The target was a predicted Zn-dependent protease from Verrucomicrobiales, with a minimal metalloprotease (MMP)-like domain.

Target sequence: MASRDASLDAVADAVIRTTLHSLPEPVRVAAESCVIEAVNLTDCLAAGEALEDDLLGLFEGAALTEAEPESPLQLPRIRLFIDNLWEFAERDTSRFRDEVRITLLHELGHYLGYNEDEIAHRGLE

Starting nanobody (VHH), numbered sequentially like the target: QLQLVESGGGLVQAGGSMRLSCAASRNIAGMIVGWHRQAPGKQRELVAKILVVFAGYADSVKGRFTISRDNTKNTVYLQMNSLKVEDTAVYYCAAFDAKTERTYWGQGTQVTVSS

Predicted structure:
Amino acid sequence: MASRDASLDAVADAVIRTTLHSLPEPVRVAAESCVIEAVNLTDCLAAGEALEDDLLGLFEGAALTEAEPESPLQLPRIRLFIDNLWEFAERDTSRFRDEVRITLLHELGHYLGYNEDEIAHRGLE
Amino acid sequence: QLQLVESGGGLVQAGGSMRLSCAASRNIAGMIVGWHRQAPGKQRELVAKILVVFAGYADSVKGRFTISRDNTKNTVYLQMNSLKVEDTAVYYCAAFDAKTERTYWGQGTQVTVSS
Repeated sequence: MASRDASLDAVADAVIRTTLHSLPEPVRVAAESCVIEAVNLTDCLAAGEALEDDLLGLFEGAALTEAEPESPLQLPRIRLFIDNLWEFAERDTSRFRDEVRITLLHELGHYLGYNEDEIAHRGLE
Repeated sequence: QLQLVESGGGLVQAGGSMRLSCAASRNIAGMIVGWHRQAPGKQRELVAKILVVFAGYADSVKGRFTISRDNTKNTVYLQMNSLKVEDTAVYYCAAFDAKTERTYWGQGTQVTVSS
């Protein structure tokens, strides 16, 4: 639904911006070198991407702690799948804001080079 | 324009240490700066990178190499310890500006590790 999707985009963008502004300065500055997008997973699947259909977010690229030999100095990317986040939040705007923030922080953990144990279960760090 | 000049390379015995410097012609504080190396007959590979205070390393050099930066001098360093013959390569400094998506390369400095 185009109208609902545009509204969710705006809410997610605001949460992303607020969350990034709340980060410690070194992390906030480092995040400027990571592409962060709110997108619909259904659009990605329709474009032919081989993605799991239940993803809430995805970090792609080399973490800050990794230097892969064939990895050029290219921008890593975080995608937040706002269609799935909306459904996961049971279509409640307050829960949706929370889930966007939680998922963004989780994916930023991957960017920073934390393993799953260090990131902890959603909502516990 | 951004110019990068590497220095500090040379000949060193295995087990030894060497420090490379990459001097930039202007402020690089927000850029991802990396050290790449290319051994004879091999592809160029990224061995270390730094963004702000966050440093990353290739597995082959973890624990032996340390990347650091001094933004007051627009300079990035690569401290190489416990050098091995297989570290012999031309080492290149590169800076990536995320805003323009441009990559700038230095001319390289030779590091030769003898047994």

All structures were computer models, and all effects on binding were predicted from them rather than measured.

Round 1 made V52A and V53E in CDR2 of the starting nanobody, and the pair was predicted to be neutral. Alanine at 52 still reached target P26 and V29, as valine had. Glutamate at 53 lay against target P26, which valine had only grazed. A backbone hydrogen bond from binder Y57 to target T65 was lost. The mutations may have been individually harmless or may have offset each other, and the starting design remained the incumbent.

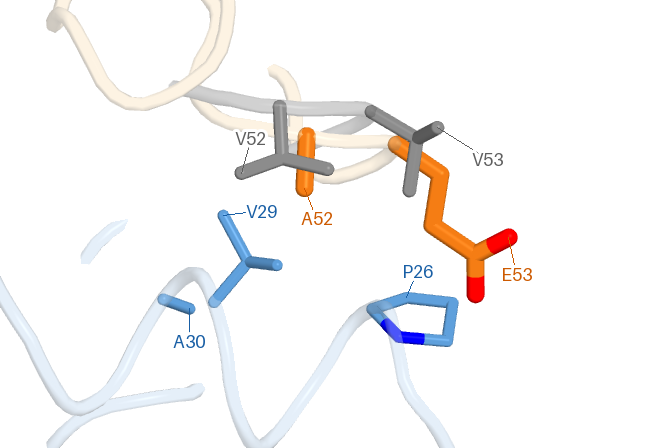
V52A and V53E beside target P26, V29 and A30, with old side chains in gray, new ones in orange and target residues in blue. In every panel, a dashed line is a polar contact in that particular model; the discussion ignores those that don't recur across predictions.

Round 2 paired I32M in CDR1 with F96D in CDR3 and was predicted to be strongly deleterious. F96 had rested on target L73 and L75, while I32 only brushed target S33 and L73. The variant could not be placed reliably on the target. A carboxylate between two leucines was the likelier cause, although the methionine was not tested separately.

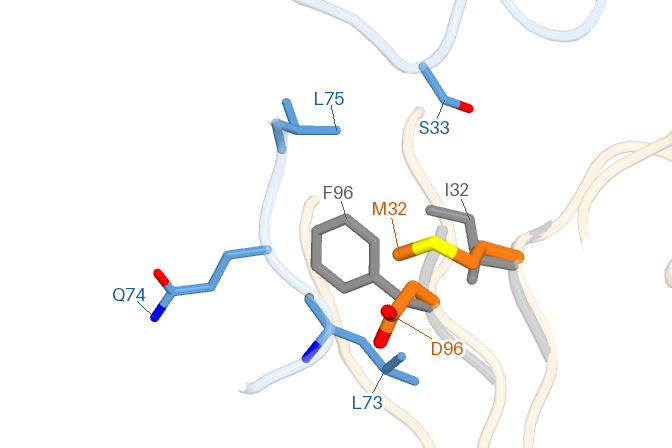
F96D and I32M on the incumbent's pose, near target S33, L73 and L75.

In round 3, the CDR2 mutation L51G was predicted to be deleterious. Leucine had sat against target A30 and L64, and no dependable binding mode emerged without it. Glycine probably left a gap between these nonpolar residues and may also have loosened the loop.

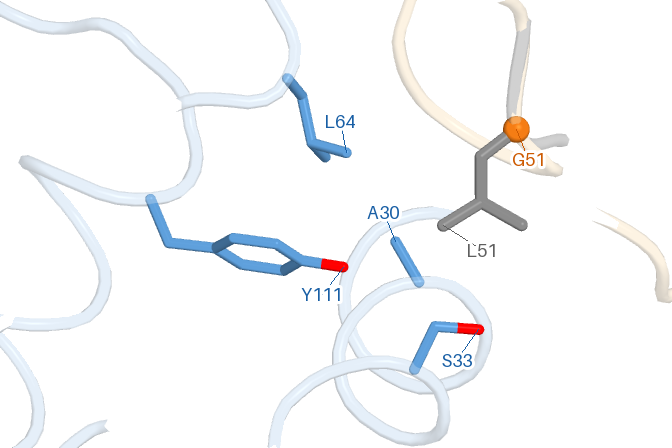
L51G on the incumbent's pose, near target A30, S33 and L64.

K49I in CDR2 and A98S in CDR3, combined in round 4, were predicted to be severely deleterious. K49 had lain along target L64 and hydrogen-bonded to the backbone of A63 and E66, while binder A98 touched target S33. The new complex was too uncertain to interpret, but isoleucine has no side-chain donor to replace the lysine's amine, which offered a plausible explanation.

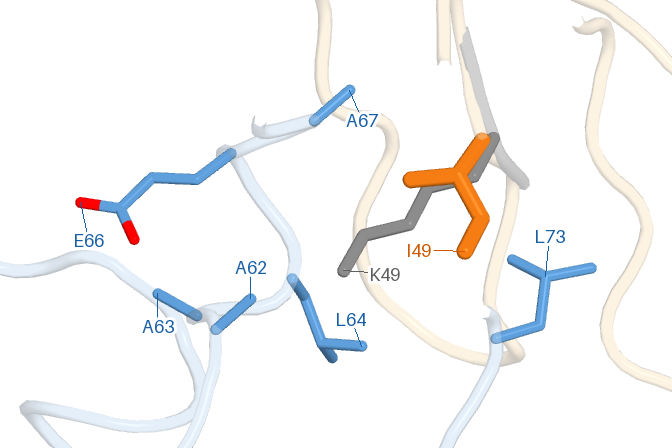
K49I on the incumbent's pose, near target A63, L64 and E66.

Round 5 introduced L51W and F54R into CDR2, with a strongly deleterious predicted effect. F54 had covered a nonpolar patch of target P26, V27, A30, L64 and L112, sharing A30 and L64 with binder L51. The variant had no convincing placement. Arginine may have brought an unpaired charge into this patch, tryptophan may have overfilled it, or both.

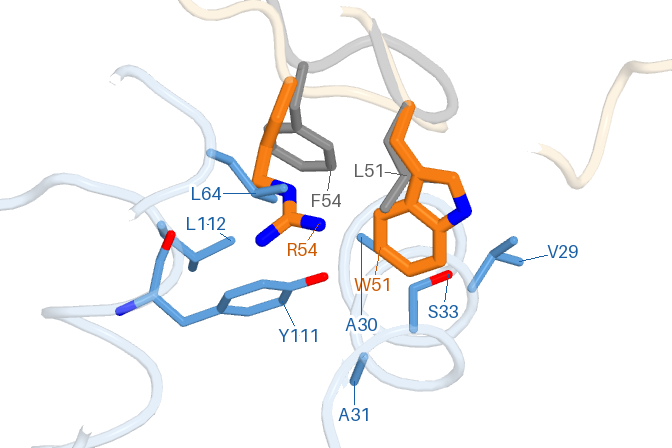
F54R and L51W on the incumbent's pose, near target A30, L64 and L112.

Round 6 joined A55P in CDR2 to A98S and was also predicted to be highly deleterious. A55 had barely reached target L64 and T65, and A98 had met target S33. With no reliable model of the variant, the cause stayed open. Proline could have distorted the backbone just before binder G56, which hydrogen-bonded to target L64, but the serine could not be cleared.

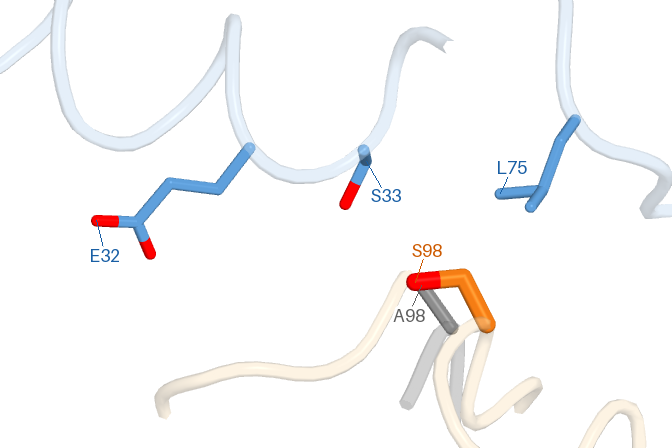
A98S on the incumbent's pose, near target E32, S33 and L75.

For round 7, Y57R and A58Q in CDR2, the prediction was strongly deleterious. Y57 had formed backbone-to-backbone hydrogen bonds with target T65 and A67, and A58 had grazed A67. Arginine can in principle make the same backbone bonds, and the variant's position was unresolved, so the contacts did not explain the loss.

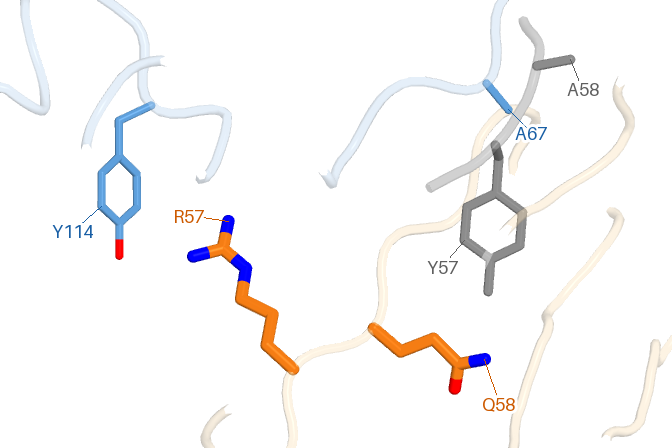
Y57R and A58Q on the incumbent's pose, near target A67 and Y114.

G56W, alone in round 8, was predicted to be severely deleterious. This CDR2 glycine had paired its backbone with that of target L64, and no credible complex formed with tryptophan. The two chains probably approached too closely there to admit a large side chain.

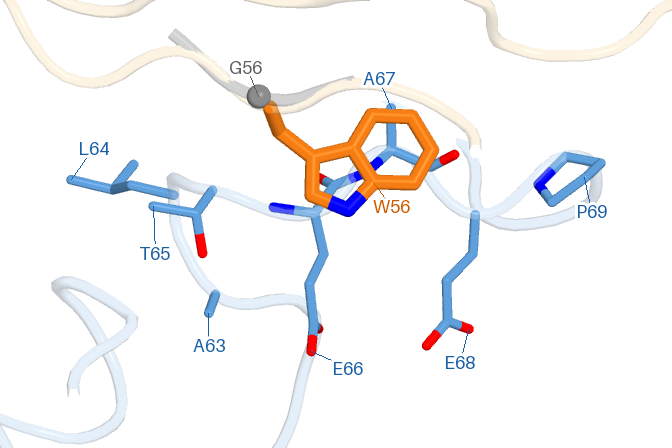
G56W on the incumbent's pose, along target A63 to P69.

Round 9 combined A58W in CDR2 with F96L in CDR3 and was predicted to be beneficial. Where alanine had only skimmed target A67, tryptophan lay against P69, a common pairing of aromatic and proline rings. Leucine at 96 kept target L73 and L75 and added Q74. Elsewhere, binder K49 gained target L73, binder E101 gained target L75, and binder F54 traded target P26 for Y114, while binder Y57 lost its bond to target T65. Neither mutation could be credited alone, and both passed into the new incumbent.

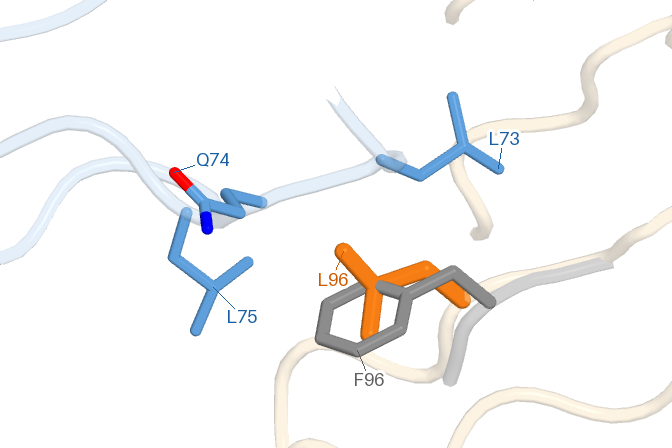
F96L beside target L73, Q74 and L75.

In round 10, I32T in CDR1 was predicted to be strongly deleterious. I32 now rested on target L73, and the threonine variant could not be positioned with confidence. A smaller, more polar side chain may have left that leucine poorly covered, at least with the neighbouring residues this incumbent supplied.

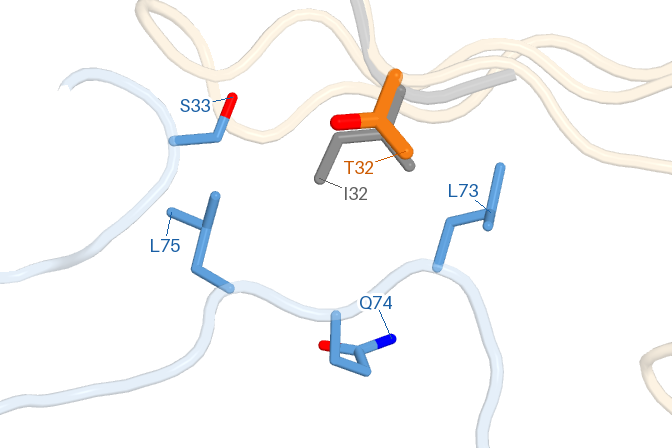
I32T beside target S33, L73, Q74 and L75.

Round 11 made K49Y and Y57D in CDR2, a pair predicted to be highly deleterious. K49 had bonded to the backbone of target A63 and E66 and touched L64 and L73, while binder Y57 retained its backbone bond to target A67. No trustworthy structure resulted. A rigid tyrosine probably could not copy the lysine's reach, and aspartate added negative charge near an acidic target loop.

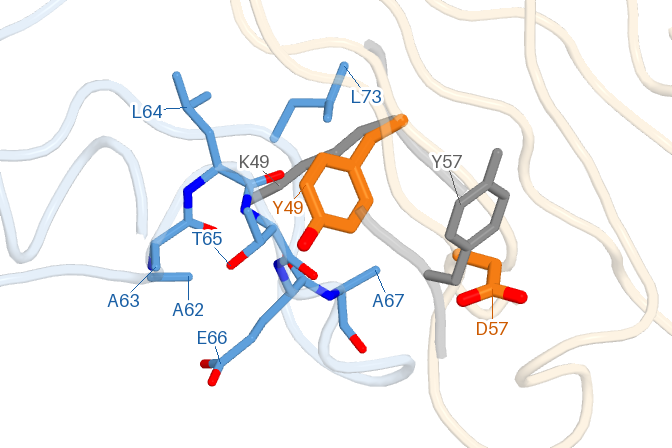
K49Y and Y57D on the incumbent's pose, near target A63, E66 and A67.

I32E and L96N followed in round 12 and were predicted to be severely deleterious. Both original side chains had leaned on target L73, with L96 also reaching target Q74 and L75. The variant found no clear binding mode, plausibly because polar groups give up water without gaining partners when buried against leucines.

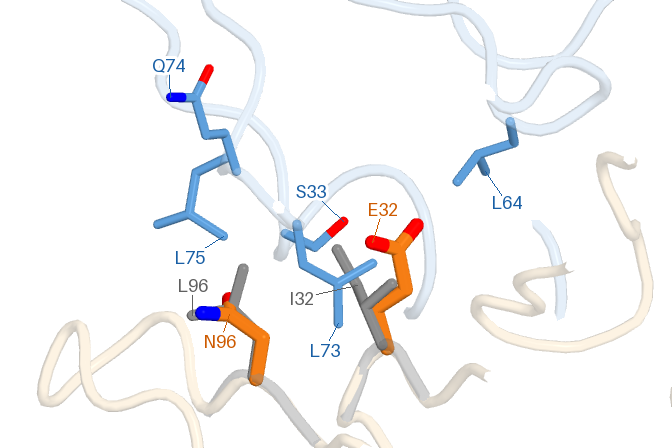
L96N and I32E on the incumbent's pose, near target L73, Q74 and L75.

Round 13, G56L with A98S, was predicted to be strongly deleterious. G56 had held its backbone bond to target L64, and A98 had touched target S33 and L75. The new contacts were uncertain, but the result agreed with the crowding inferred for G56W. A98S had again appeared beside another suspect mutation, leaving its own effect unknown.

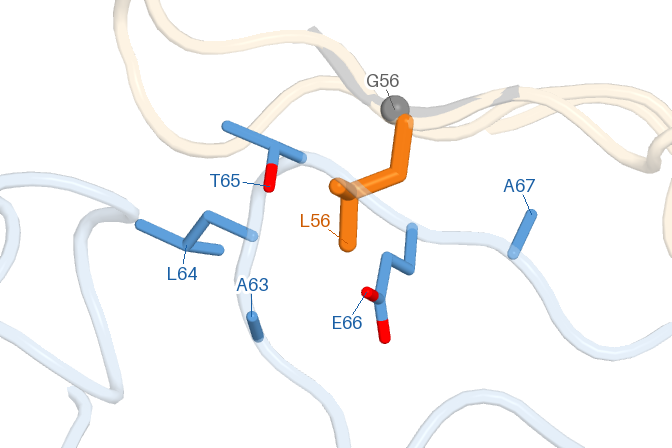
G56L on the incumbent's pose, along target A63 to A67.

Round 14 tested V53E by itself, and it was predicted to be beneficial. Glutamate settled against target P26, which valine had barely reached, and binder F54 regained P26 while releasing target Y114. The longer side chain probably offered its methylenes to the proline while leaving its charge in solvent. The neutral result of round 1 could have reflected either V52A or the earlier background. E53 joined W58 and L96 in the incumbent.

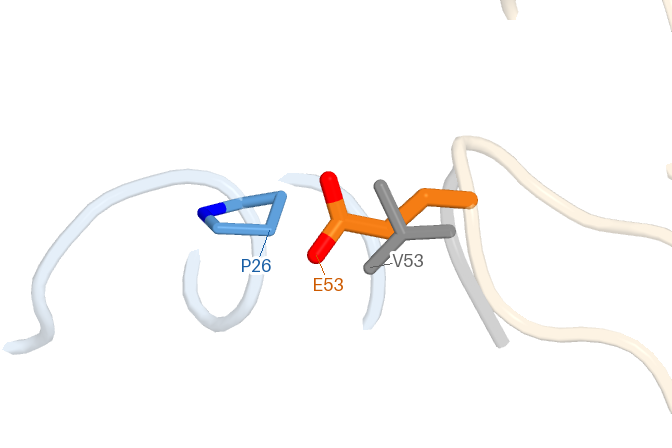
V53E beside target P26.

In round 15, E53W and F54K were together predicted to be highly deleterious. Tryptophan kept target P26 and added V27. Lysine kept target L64 and hydrogen-bonded to the backbone of L112, but lost the phenylalanine's contacts with P26 and A30. As in round 5, replacing the ring at 54 with a charge was the likelier problem, though neither round isolated it. The added contacts did not rescue the variant.

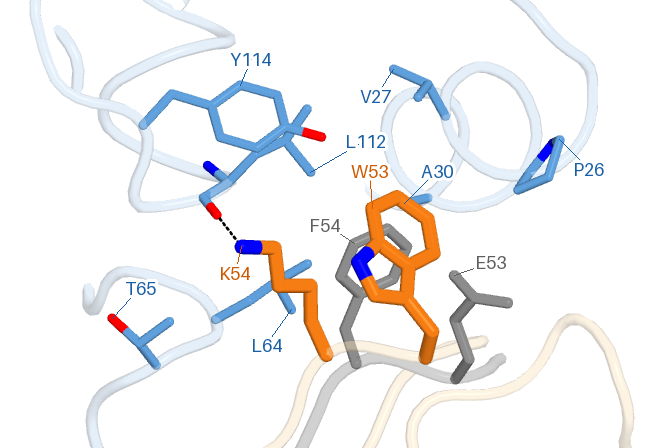
F54K and E53W beside target P26, V27, A30, L64 and L112.

The single mutation of round 16, L96E, had a severely deleterious predicted effect. Leucine had spanned target L73, Q74 and L75, and glutamate yielded no reliable complex. This isolated position 96 and supported the reading of rounds 2 and 12, that this stretch of the target favored a nonpolar partner.

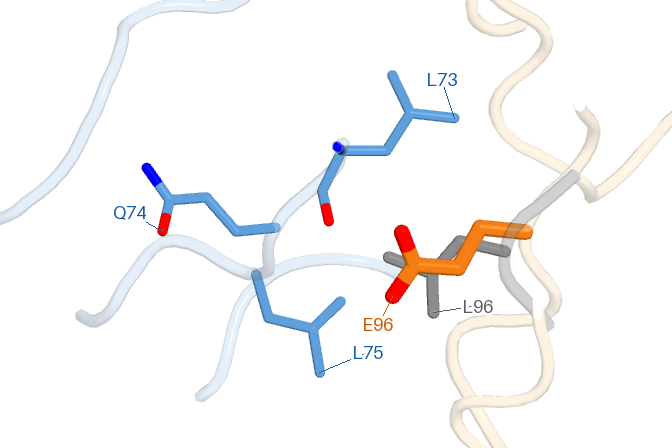
L96E beside target L73, Q74 and L75.

Round 17 brought A55H into CDR2 and A94I into CDR3, and the combination was predicted to be beneficial. Isoleucine made full contact with target L73, which alanine had only grazed, and binder I32 gained contacts with target L64, L73 and P76. Histidine, like the alanine before it, barely met target L64 and T65. Binder F54 lost target P26, binder A98 lost target L75, and binder Y57 lost its backbone bond to target A67. Better enclosure of L73 was a plausible contribution, but this round could not separate the mutations. Both entered the incumbent.

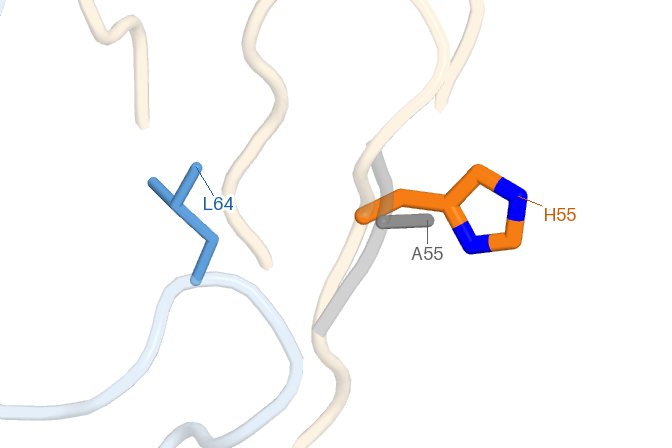
A55H beside target L64.

Round 18 combined I32T with the reversion H55A and was predicted to be neutral. Threonine kept target L73 but gave up L64 and P76, and position 55 stayed marginal. Binder G30 lost a hydrogen bond to target S33, and binder H36 lost its contact with target P72 and its bond to the L73 backbone. In exchange, binder F54 recovered target P26, and binder Y57 recovered its backbone bonds to target T65 and A67. Threonine was tolerated here, unlike in round 10, perhaps because I94 now helped cover target L73. The incumbent stood.

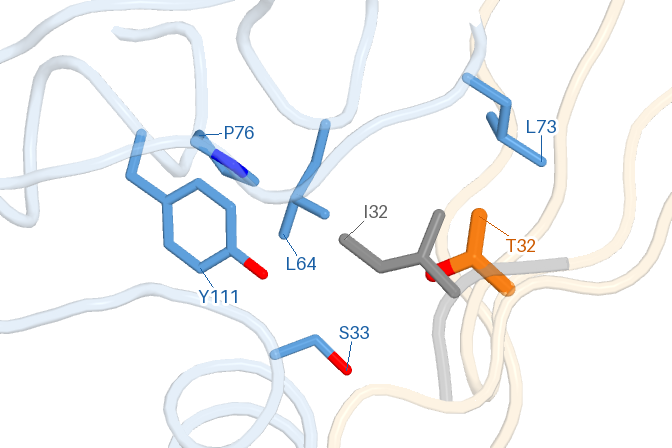
I32T beside target L64, L73 and P76.

H55A alone, in round 19, was predicted to be deleterious. Neither residue did more than brush target L64 and T65, so direct contacts did not explain the difference. Binder I32 lost target L64 and P76, and binder G30 lost its bond to target S33, although binder F54 regained target P26 and binder Y57 its bond to target A67. Histidine therefore seemed to help indirectly, perhaps by altering how the nanobody sat. Comparison with round 18 also suggested that I32T offset the reversion, so position 32 depended on its surroundings.

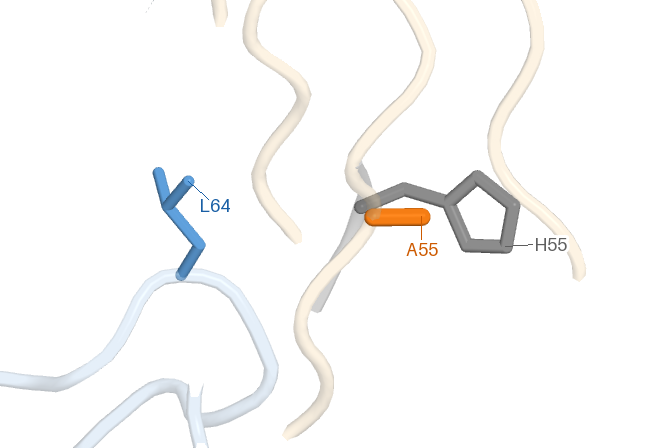
H55A beside target L64.

The best design was the incumbent from round 17, which carried V53E, A55H, A58W, A94I and F96L. Together these were predicted to be strongly beneficial relative to the start, although confidence in the modelled interface was only moderate.

Final sequence: QLQLVESGGGLVQAGGSMRLSCAASRNIAGMIVGWHRQAPGKQRELVAKILVEFHGYWDSVKGRFTISRDNTKNTVYLQMNSLKVEDTAVYYCIALDAKTERTYWGQGTQVTVSS

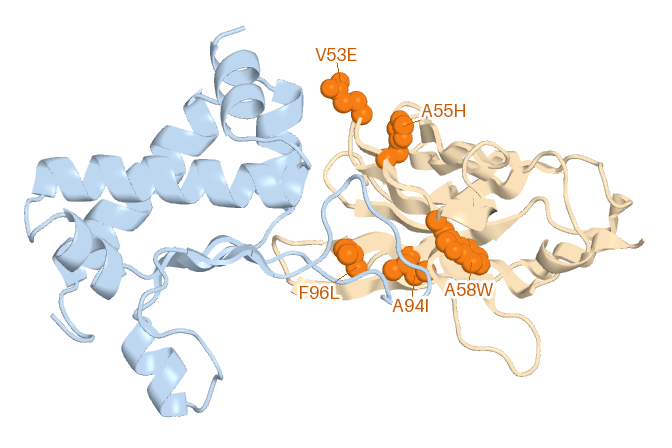
The whole final complex, with the target in pale blue, the binder in pale orange and side chains that differ from the start as orange spheres.

The predictions favored nonpolar cover for target L73 and L75. Binder I32, I94 and L96 gathered around L73, helped by framework H36 and L46. Every acidic or polar replacement at 96, alone or paired, was predicted to be strongly deleterious, while threonine at 32 was tolerated only in a background containing I94. At the edge of this patch, binder E101 formed a salt bridge with target R77 but also lay near the like charge of E37, and was never varied.

The nonpolar surface around target P26, A30, L64 and L112 was best served by leucine at binder 51 and phenylalanine at 54, with V52 and E53 against target P26. Glycine at 51 and the pairs that put a positive charge at 54 were disfavored.

Along target A63 to P69, the predictions favored lysine at binder 49 to donate hydrogen bonds to the backbone, glycine at 56 to allow a close approach, and histidine at 55 despite its slight contact. Binder W58, introduced only alongside L96, joined framework E45 and L46 at target P69. Bulk at 56 was the clearest thing to avoid here. Replacing K49 or Y57, or introducing proline at 55 or serine at 98, also looked risky, though that evidence came only from paired mutations.